Q: The target is a DUF4351 domain-containing protein from unclassified Candidatus Kentron, and the binder is an antibody Fv, numbered sequentially along each chain.

Target sequence: MMSQFARDITKTARQEALREGMRQGMQQGMRQGVQQGMQQGMRQGVQQGMQRGRQEGEAGLLLRLLSYRFHPLPDEITQRIHTADPNTIEAWAARILDAKSLDEVFGE

Starting design: VH: EVQLVQSGAEVKKPGESLKISCKGSGYTSTYYWIGWVRQMPGKGLEWMGIIWLSNSRTRYSPSFQGQVTISADKSITTAYLQWSSLKASDTAMYYCARLDGGEGFDYWGQGTLVTVSS VL: DIVMTQTPLSSPVTLGQPASISCRSSQSLLHLDIINLLSWLQQRPGQPPRLLIYDASDRASGVPDRFSGSGAGTDFTLKISRVEAEDVGVYYCMQYVQWPWTFGGGTKVEIK

Co-folded model of the target and the binder:
């Protein structure tokens, strides 16, 4: 059946994307942790920059995860991700693991 | 079941216009690429272009840029390939294919034979 | 454009014997350092193309396990472990790592 085969492929692509994402995320997390700890006293000015950096990083991670499985990515999808708020990006990211198509990630 | 059904064979003269179609059934989503592939008699396959059904954004292979128009009507999950002025060298089989990103081009139309002769 | 070169041009094979088809690309097909974006297609006489293998080695739905793909970077192979009569046709490799997507010239598999 298409759904079982798509699930198998999604699982393999998910595993590969998770391994790369965990490697990069661990490096990013350690850098961000050290940065936050060292700069905790400059909270007001850095807080906005780190929130913006997190939002841009989440969009970039989502694009990278999609690119492992869905290629080429249409520019409609790239534009939606770059203009979406963080809650929407997180909702889309949660769907990638089980999605069989771009429609299942971004559709209503 | 997902199917791509193409319009029927065409016999045309040089200089005539033509629009052939590729209608998807078994799905209603517009989040797919549809591509057109040409196969000249006795020859291999070549991509002509692709269209994102949702917003009609297109990309053409360089040798087909300006030679054909790819368009879509997403309300009926249909893509089109169109010539404003056919040439005898346009005689070929034309296939459409759907790409959903999961398994590459997993659905192909049956083909539309276009014959252009004087 | 990425040039795809297939060998052999024709592969006459005795029923039940293996067939092996090579595809070489002018540039690496490795995407994001992980996935080789290479497909193998089968075109039986008088029929549209049919996807056999995607991402270099993954079989499409409904494709028998006698078909296998291997390779990486610029060198790829499609193997048919035991050729059956229904396997007669032309086989194409195709890269989809960069636009325009390009096919190999095709390899005709026929029964001798």
């Amino acid at each position: 059946m298409m759904s079982q085969f798509a699930r198998d492929i999604t699982k393999t692509a998910r595993q590969e994307a998770l391994r790369e994402g965990m490697r990069q995320g661990m490096q990013q997390g350690m850098r961000q942790g050290v940065q936050q700890g060292m700069q905790q006293g400059m909270r007001q000015g850095v807080q906005q920059g780190m929130q913006r950096g997190r939002q841009e990083g989440e969009a970039g991670l989502l694009l990278r995860l999609l690119s492992y499985r869905f290629h080429p990515l249409p520019d409609e999808i790239t534009q939606r991700i770059h203009t979406a708020d963080p809650n929407t990006i997180e909702a889309w990211a949660a769907r990638i693991l089980d999605a069989k198509s771009l429609d299942e990630v971004f559709g209503e | 079941e997902v199917q791509l059904v193409q319009s029927g064979a065409e016999v045309k003269k040089p200089g005539e216009s033509l629009k052939i179609s590729c209608k998807g059934s078994g799905y209603t989503s517009t989040y797919y690429w549809i591509g057109w592939v040409r196969q000249m008699p006795g020859k291999g396959l070549e991509w002509m272009g692709i269209i994102w059904l949702s917003n009609s954004r297109t990309r053409y292979s360089p040798s087909f840029q300006g030679q054909v128009t790819i368009s879509a009507d997403k309300s009926i999950t249909t893509a089109y390939l169109q010539w404003s002025s056919l040439k005898a060298s346009d005689t070929a089989m034309y296939y459409c294919a759907r790409l959903d990103g999961g398994e590459g081009f997993d659905y192909w139309g049956q083909g539309t034979l276009v014959t252009v002769s004087s | 454009d990425i040039v795809m070169t297939q060998t052999p041009l024709s592969s006459p094979v005795t029923l039940g014997q293996p067939a092996s088809i090579s595809c070489r690309s002018s540039q690496s097909l490795l995407h994001l350092d992980i996935i080789n974006l290479l497909s193998w297609l089968q075109q039986r006489p008088g029929q549209p193309p049919r996807l056999l293998i995607y991402d270099a080695s993954d079989r499409a739905s409904g494709v028998p396990d006698r078909f296998s793909g291997s390779g990486a970077g610029t060198d790829f192979t499609l193997k048919i472990s035991r050729v059956e009569a229904e396997d007669v046709g032309v086989y194409y490799c195709m890269q989809y790592v960069q636009w325009p997507w390009t096919f190999g010239g095709g390899t005709k598999v026929e029964i001798k």

How does this design sit?

A: Every structure and binding change here comes from computer prediction, with no lab measurement. The heavy chain covers the target's Pro72 to Pro74 loop with Trp33 and Trp52, while its Tyr31 rests against the neighbouring helices. The light chain meets target Ser67, Tyr68, His71 and Pro72, mostly through hydrophobic and aromatic side chains.

Q: The first candidate has heavy-chain N55R and L99G. Asn55 grazes target Asp75 and Glu76, and Leu99 has no lasting contact. Is affinity predicted to be enhanced over the start?

A: No, diminished. No reliable pose emerges to explain it, though glycine may loosen the CDR-H3 loop. The start remains the incumbent, the design to build on.

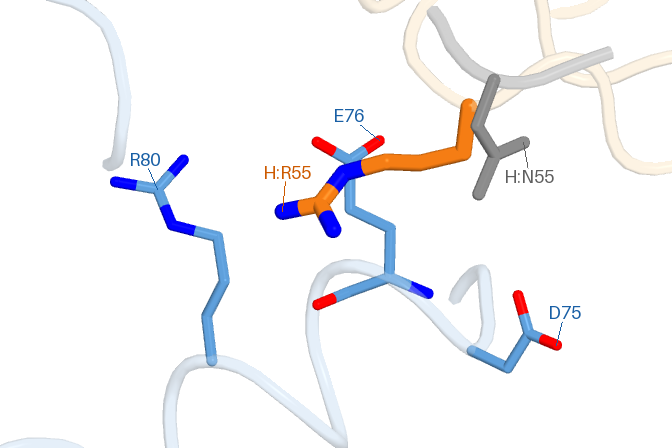
Heavy-chain N55R is overlaid on the earlier pose, with the old side chain gray, the new one orange, and target Asp75, Glu76 and Arg80 blue. Dashes in these pictures mark polar contacts in a single prediction; only those that persist from model to model count as bonds in the text.

Q: Next come heavy-chain W52V and E103G with light-chain S61I. Only Trp52 has steady contacts, lying against target Pro74 and Leu102 and hydrogen-bonding to Glu76. Which direction does predicted binding move?

A: Downward, and the placement is uncertain. Valine has neither tryptophan's broad ring nor its hydrogen-bond donor, making that swap the natural suspect among the three.

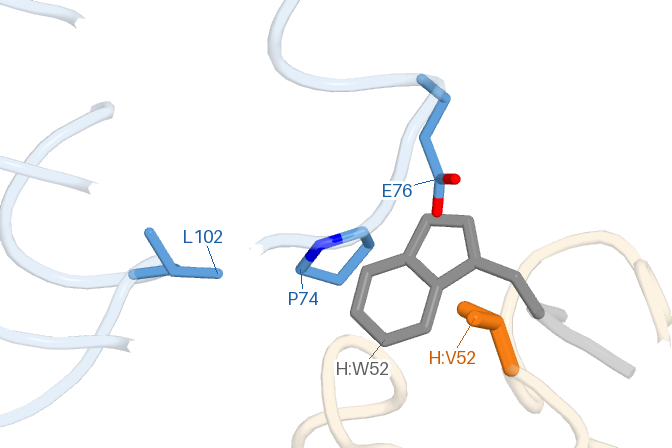
Heavy-chain W52V is shown with target Pro74, Glu76 and Leu102.

Q: What's the likely effect of heavy-chain Y31D with light-chain I34L? Tyr31 hydrogen-bonds to target Glu76 and Arg80 and touches Ile77, Asp103 and Phe106, while Ile34 leans on target Tyr68.

A: Likely a loss in binding, with no dependable pose. Aspartate would remove an aromatic surface and put negative charge near two target acids, which may be the cost.

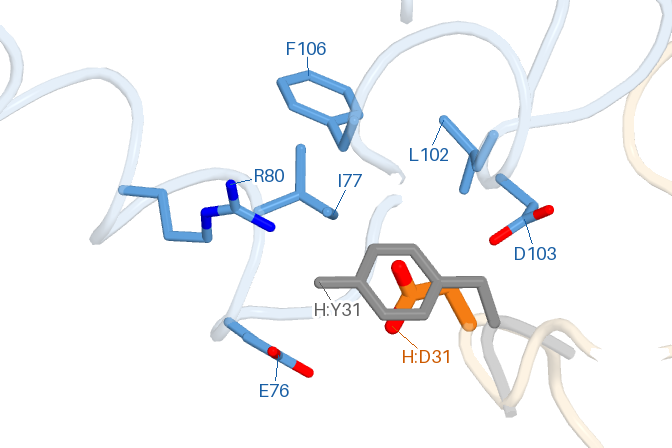
Heavy-chain Y31D is overlaid on the earlier pose near target Glu76, Arg80, Asp103 and Phe106.

Q: Take heavy-chain R57Y and G101N. Arg57 forms a salt bridge with target Asp75, and Gly101 brushes target Arg69 and Phe70. Does this candidate show enhanced predicted affinity over the incumbent?

A: No, diminished. Its position on the target is unresolved, so the contacts offer no explanation.

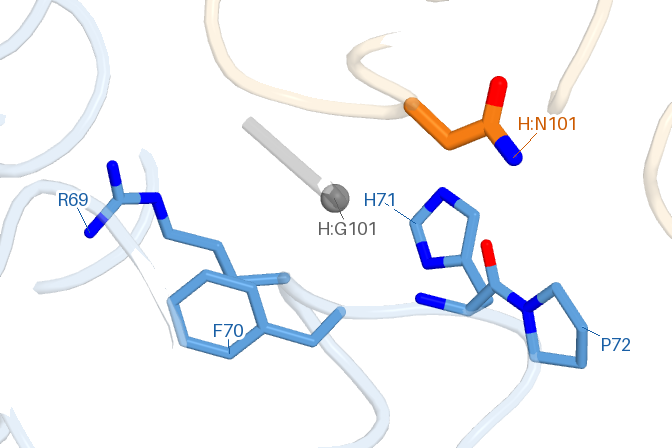
Heavy-chain G101N is overlaid on the earlier pose beside target Arg69, Phe70, His71 and Pro72.

Q: Which way does modelled binding move with light-chain I34V and Q98E? Ile34 touches target Tyr68, and Gln98 has no steady partner.

A: Nowhere; it stays about flat, and neither swap is kept. Val34 still reaches target Tyr68, suggesting that a smaller hydrophobic group suffices. As the pose shifts, heavy-chain Gly101 gains a backbone hydrogen bond with target His71, and light-chain Ser57 and Asp58 engage target Arg31, but heavy-chain Trp52 leaves target Leu102.

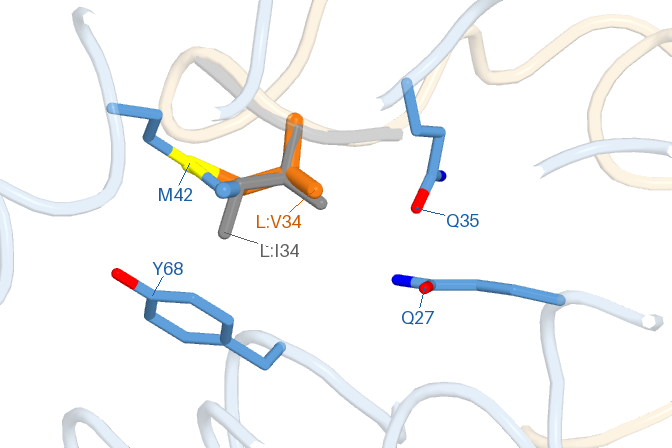
Light-chain I34V is shown in the new pose with target Gln27, Gln35, Met42 and Tyr68.

Q: Now heavy-chain R57E and G101N join light-chain L32G. Arg57 pairs with target Asp75, Gly101 skims target Arg69 and Phe70, and Leu32 rests on target Ser67 and Tyr68. What's the likely effect?

A: Likely a gain in binding, and this becomes the incumbent. Glu57 lies against target Pro74 and Asp75, hydrogen-bonding to the latter's backbone despite their like charges. Asn101 and Gly32 make only glancing contact.

The benefit may come from a shifted pose. Heavy-chain Arg59 bonds to the backbone of target Leu73, heavy-chain Glu103 forms a salt bridge with target Arg69, and the light-chain Val97 backbone bonds to target His71, although light-chain Ile35 leaves target Tyr68. No single swap can take the credit.

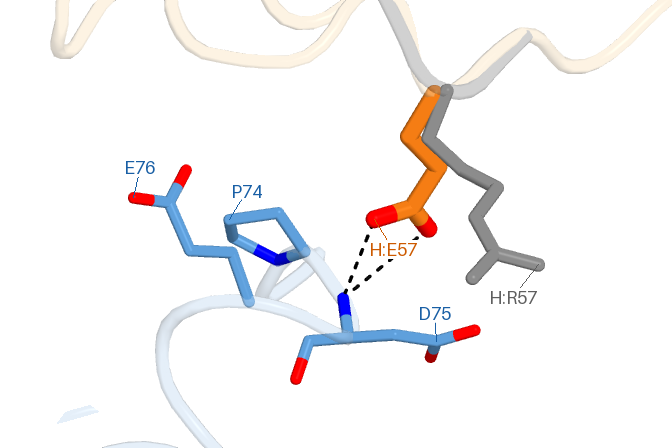
Heavy-chain R57E is shown in the new pose with target Pro74, Asp75 and Glu76.

Q: Heavy-chain S29K and E57K replace a serine hydrogen-bonded to target Asp103 and that new glutamate at target Asp75. Is predicted affinity enhanced?

A: No, greatly diminished, with no trustworthy pose. Lysines look well matched to those acids, but lysine cannot accept a backbone hydrogen bond as glutamate can, and it may be too long for the serine's place.

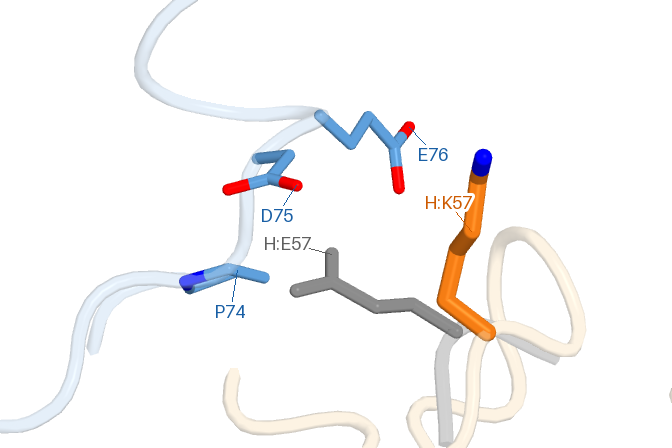
Heavy-chain E57K is overlaid on the earlier pose beside target Pro74, Asp75 and Glu76.

Q: Consider heavy-chain S29H, Y32A and W52F. Ser29 bonds to target Asp103, Tyr32 grazes target Ser101 and Asp103, and Trp52 meets target Pro74, Glu76 and Leu102. Which direction does computed binding move?

A: Steeply downward, and the new contacts are unclear. Phenylalanine stays aromatic but cannot hydrogen-bond to target Glu76, a lack it shares with valine. The other swaps could also contribute.

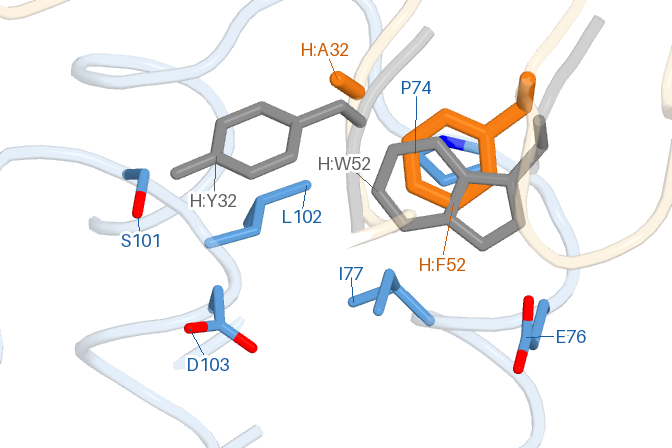
Heavy-chain W52F and Y32A are shown with target Pro74, Glu76, Ser101, Leu102 and Asp103.

Q: What's the likely effect of heavy-chain Y32N and E103I? Tyr32 only skims the target, whereas Glu103 has its salt bridge to target Arg69 and touches Lys100.

A: Likely a gain in binding, so both swaps carry forward. Neither new residue holds a steady contact. The pose moves, heavy-chain Tyr31 lets go of target Glu76, and heavy-chain Trp52 loses its packing there. These contacts don't explain the gain, though the salt bridge appears dispensable.

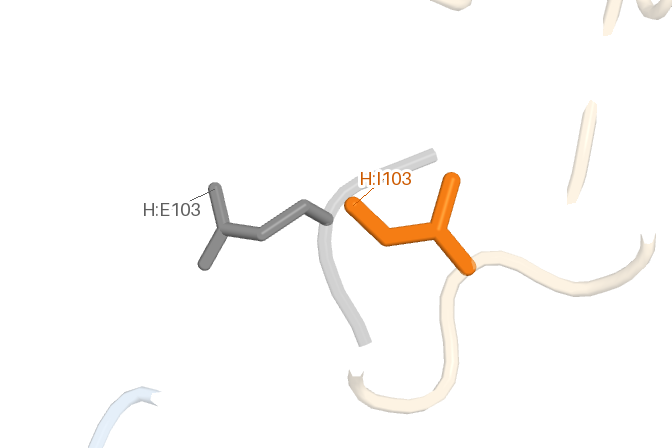
Heavy-chain E103I is shown in the new pose, with no target residue close enough to draw.

Q: Another candidate combines heavy-chain Y31A with light-chain Y54E and D55N. Tyr31 lies against target Ile77, Leu102 and Phe106 and bonds to Arg80; the other two have no stable contacts. Is modelled affinity enhanced over the incumbent?

A: No, diminished. Ala31 scarcely reaches target Leu102 and Asp103. Heavy-chain Asn55 gains a hydrogen bond to target Glu76 in the altered pose, but that probably cannot replace a ring covering a hydrophobic patch.

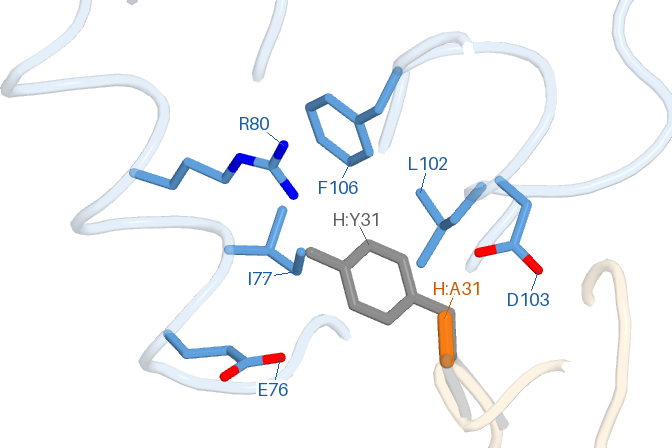
Heavy-chain Y31A is shown with target Ile77, Arg80, Leu102, Asp103 and Phe106.

Q: How about heavy-chain S29Y, L99I and N101Q? Ser29 bonds to target Asp103, and Leu99 brushes target His71 and Pro72. Asn101 now bonds to the backbone of target Lys100 and touches Ser101. Where does predicted binding move?

A: Downward. Tyr29 rests on target Asp103, Gln101 rests on target Phe70, and Ile99 has no steady partner. The shifted pose also brings heavy-chain Trp52 against target Ile77. The larger side chains at 29 and 101 trade hydrogen bonds for packing, plausibly a poor exchange at this polar edge.

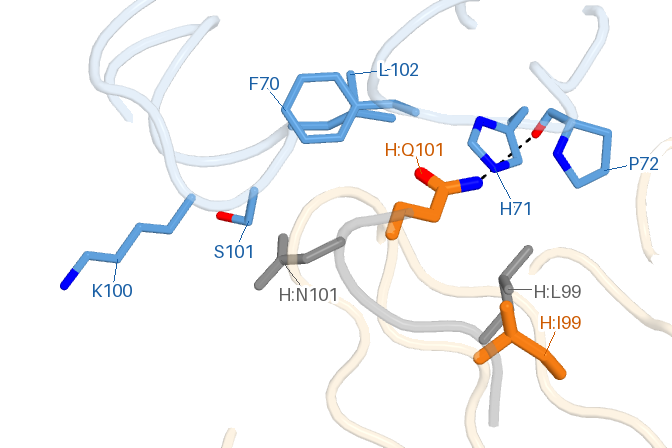
Heavy-chain N101Q and L99I are shown with target Phe70, His71, Pro72, Lys100 and Ser101.

Q: Heavy-chain N101E and light-chain I34V change the residues meeting target Lys100 and Ser101, and target Tyr68, respectively. What's the likely effect?

A: Likely a large loss in binding, with no settled pose. I34V appears in an earlier neutral candidate, so suspicion falls on glutamate, whose side chain cannot donate a hydrogen bond to a backbone carbonyl as asparagine's can.

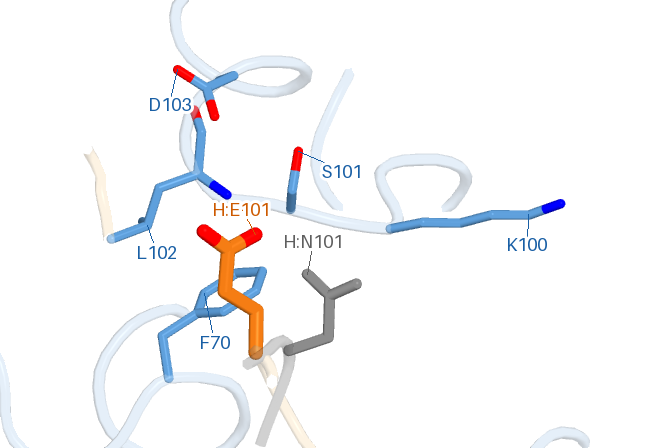
Heavy-chain N101E is overlaid on the earlier pose near target Phe70, Lys100, Ser101 and Asp103.

Q: Heavy-chain E57R and N101H replace the side chains bonded to the target backbone at Asp75 and Lys100. Is computed affinity enhanced?

A: No, sharply diminished. The placement is too uncertain to tell whether arginine recovers its original salt bridge. Disturbing both backbone bonds is a possible cause.

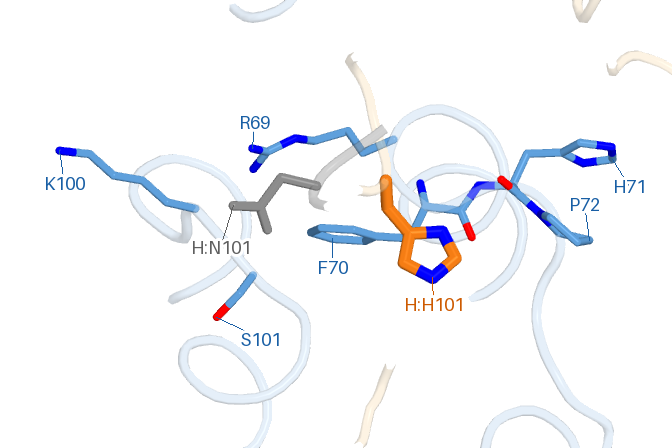
Heavy-chain N101H is overlaid on the earlier pose near target Phe70, His71, Lys100 and Ser101.

Q: Which direction does predicted binding move with heavy-chain D106A and light-chain D58T? Neither aspartate has a steady hold on the target.

A: Upward, giving a new incumbent. The replacements make no lasting contact either, but the pose adjusts: heavy-chain Arg59 forms a salt bridge with target Asp75, and light-chain Trp99 settles against target Pro72. The effect seems indirect, perhaps through loop shape or reduced negative charge.

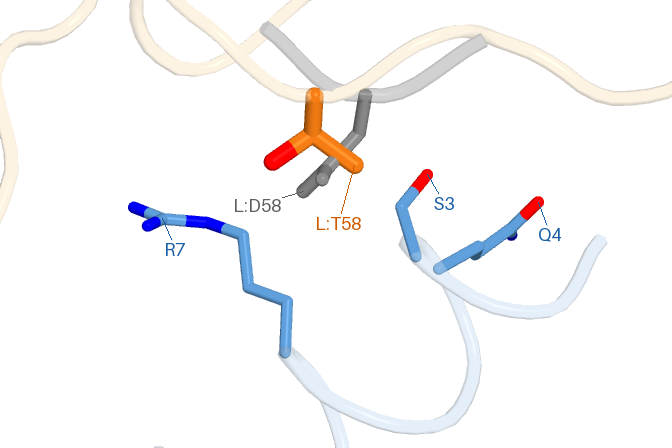
Light-chain D58T is shown with target Ser3, Gln4 and Arg7.

Q: What's the likely effect of heavy-chain W33Y and E57Y? Trp33 covers target Pro72 and Pro74 and bonds to the Pro72 backbone, while Glu57 holds the backbone of target Asp75.

A: Likely a large loss in binding, without a clear pose. Tyrosine may be unable to match tryptophan's span across the prolines. Tyr57 also appears in an earlier losing candidate, so either swap could be responsible.

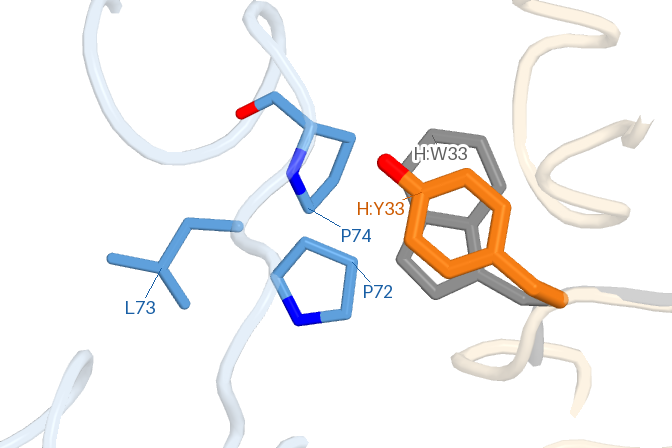
Heavy-chain W33Y is overlaid on the earlier pose beside target Pro72, Leu73 and Pro74.

Q: Take heavy-chain Y31K and G102R. Tyr31 contacts target Ile77, Arg80, Leu102, Asp103 and Phe106, while Gly102 grazes target Arg69, Phe70 and His71. Is predicted affinity enhanced over the incumbent?

A: No, diminished. Lys31 forms salt bridges with target Asp103 and Glu108 and touches Leu102, but sits near the positive Arg80. Arg102 bonds to the backbone of target Tyr68 and lies against Arg69.

The pose shifts, adding hydrogen bonds from heavy-chain Asn55 and Arg59. However, heavy-chain Asn101 leaves target Ser101, light-chain Trp99 leaves target Pro72, and light-chain His31 loses a bond to target Ser67. The new charge pairs apparently cannot repay these losses and the missing ring.

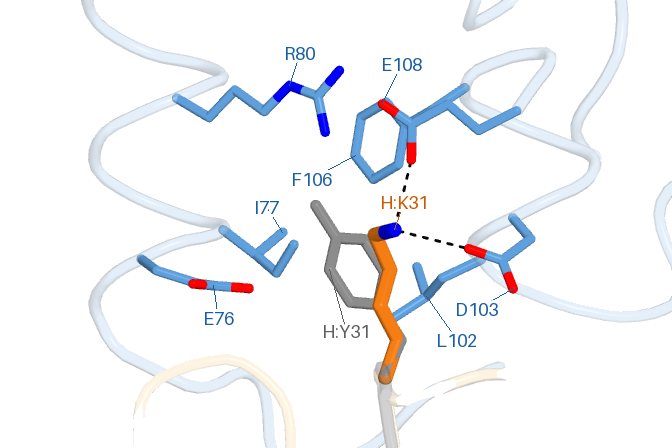
Heavy-chain Y31K is shown with target Arg80, Leu102, Asp103, Phe106 and Glu108.

Q: Which design comes out best?

A: The one carrying heavy-chain Y32N, R57E, G101N, E103I and D106A with light-chain L32G and D58T. Its predicted binding is far better than the start's, and its modelled interface is moderately confident.

Final design: VH: EVQLVQSGAEVKKPGESLKISCKGSGYTSTYNWIGWVRQMPGKGLEWMGIIWLSNSETRYSPSFQGQVTISADKSITTAYLQWSSLKASDTAMYYCARLDNGIGFAYWGQGTLVTVSS VL: DIVMTQTPLSSPVTLGQPASISCRSSQSLLHGDIINLLSWLQQRPGQPPRLLIYDASTRASGVPDRFSGSGAGTDFTLKISRVEAEDVGVYYCMQYVQWPWTFGGGTKVEIK

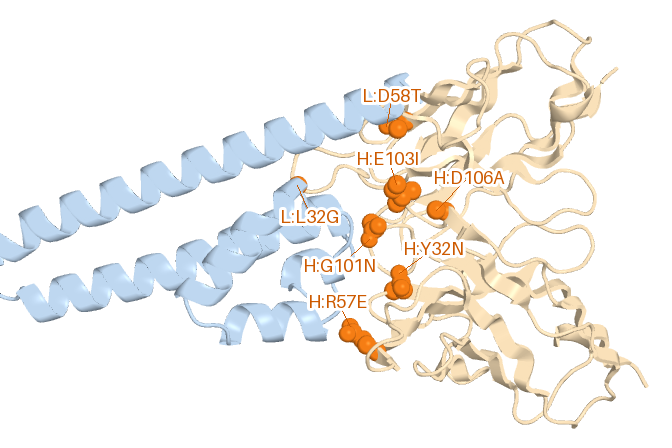
The whole final complex is shown with the target pale blue, the binder pale orange, and side chains that differ from the start as orange spheres.

Q: What does this target want from a binder?

A: The predictions favor large heavy-chain aromatics that also hydrogen-bond: Tyr31 on the target's Ile77, Leu102 and Phe106 patch, and Trp33 and Trp52 over its prolines. Around them, they favor small polar heavy-chain Ser29 and Ser54 facing target acids, heavy-chain Glu57 and Asn101 bonding to target backbone, and heavy-chain Arg59 pairing with target Asp75. The light chain supplies a hydrophobic residue at 34 for target Tyr68, His31 and Leu37 around target His71, backbone bonds from 96 and 97 to that histidine, and Trp99 and Trp101 against target Pro72.

Because the swaps come in groups, each preference is an inference. Still, the predictions argue against replacing those heavy-chain aromatics, enlarging heavy-chain Ser29 or Asn101, or adding positive charge merely because a target acid is nearby.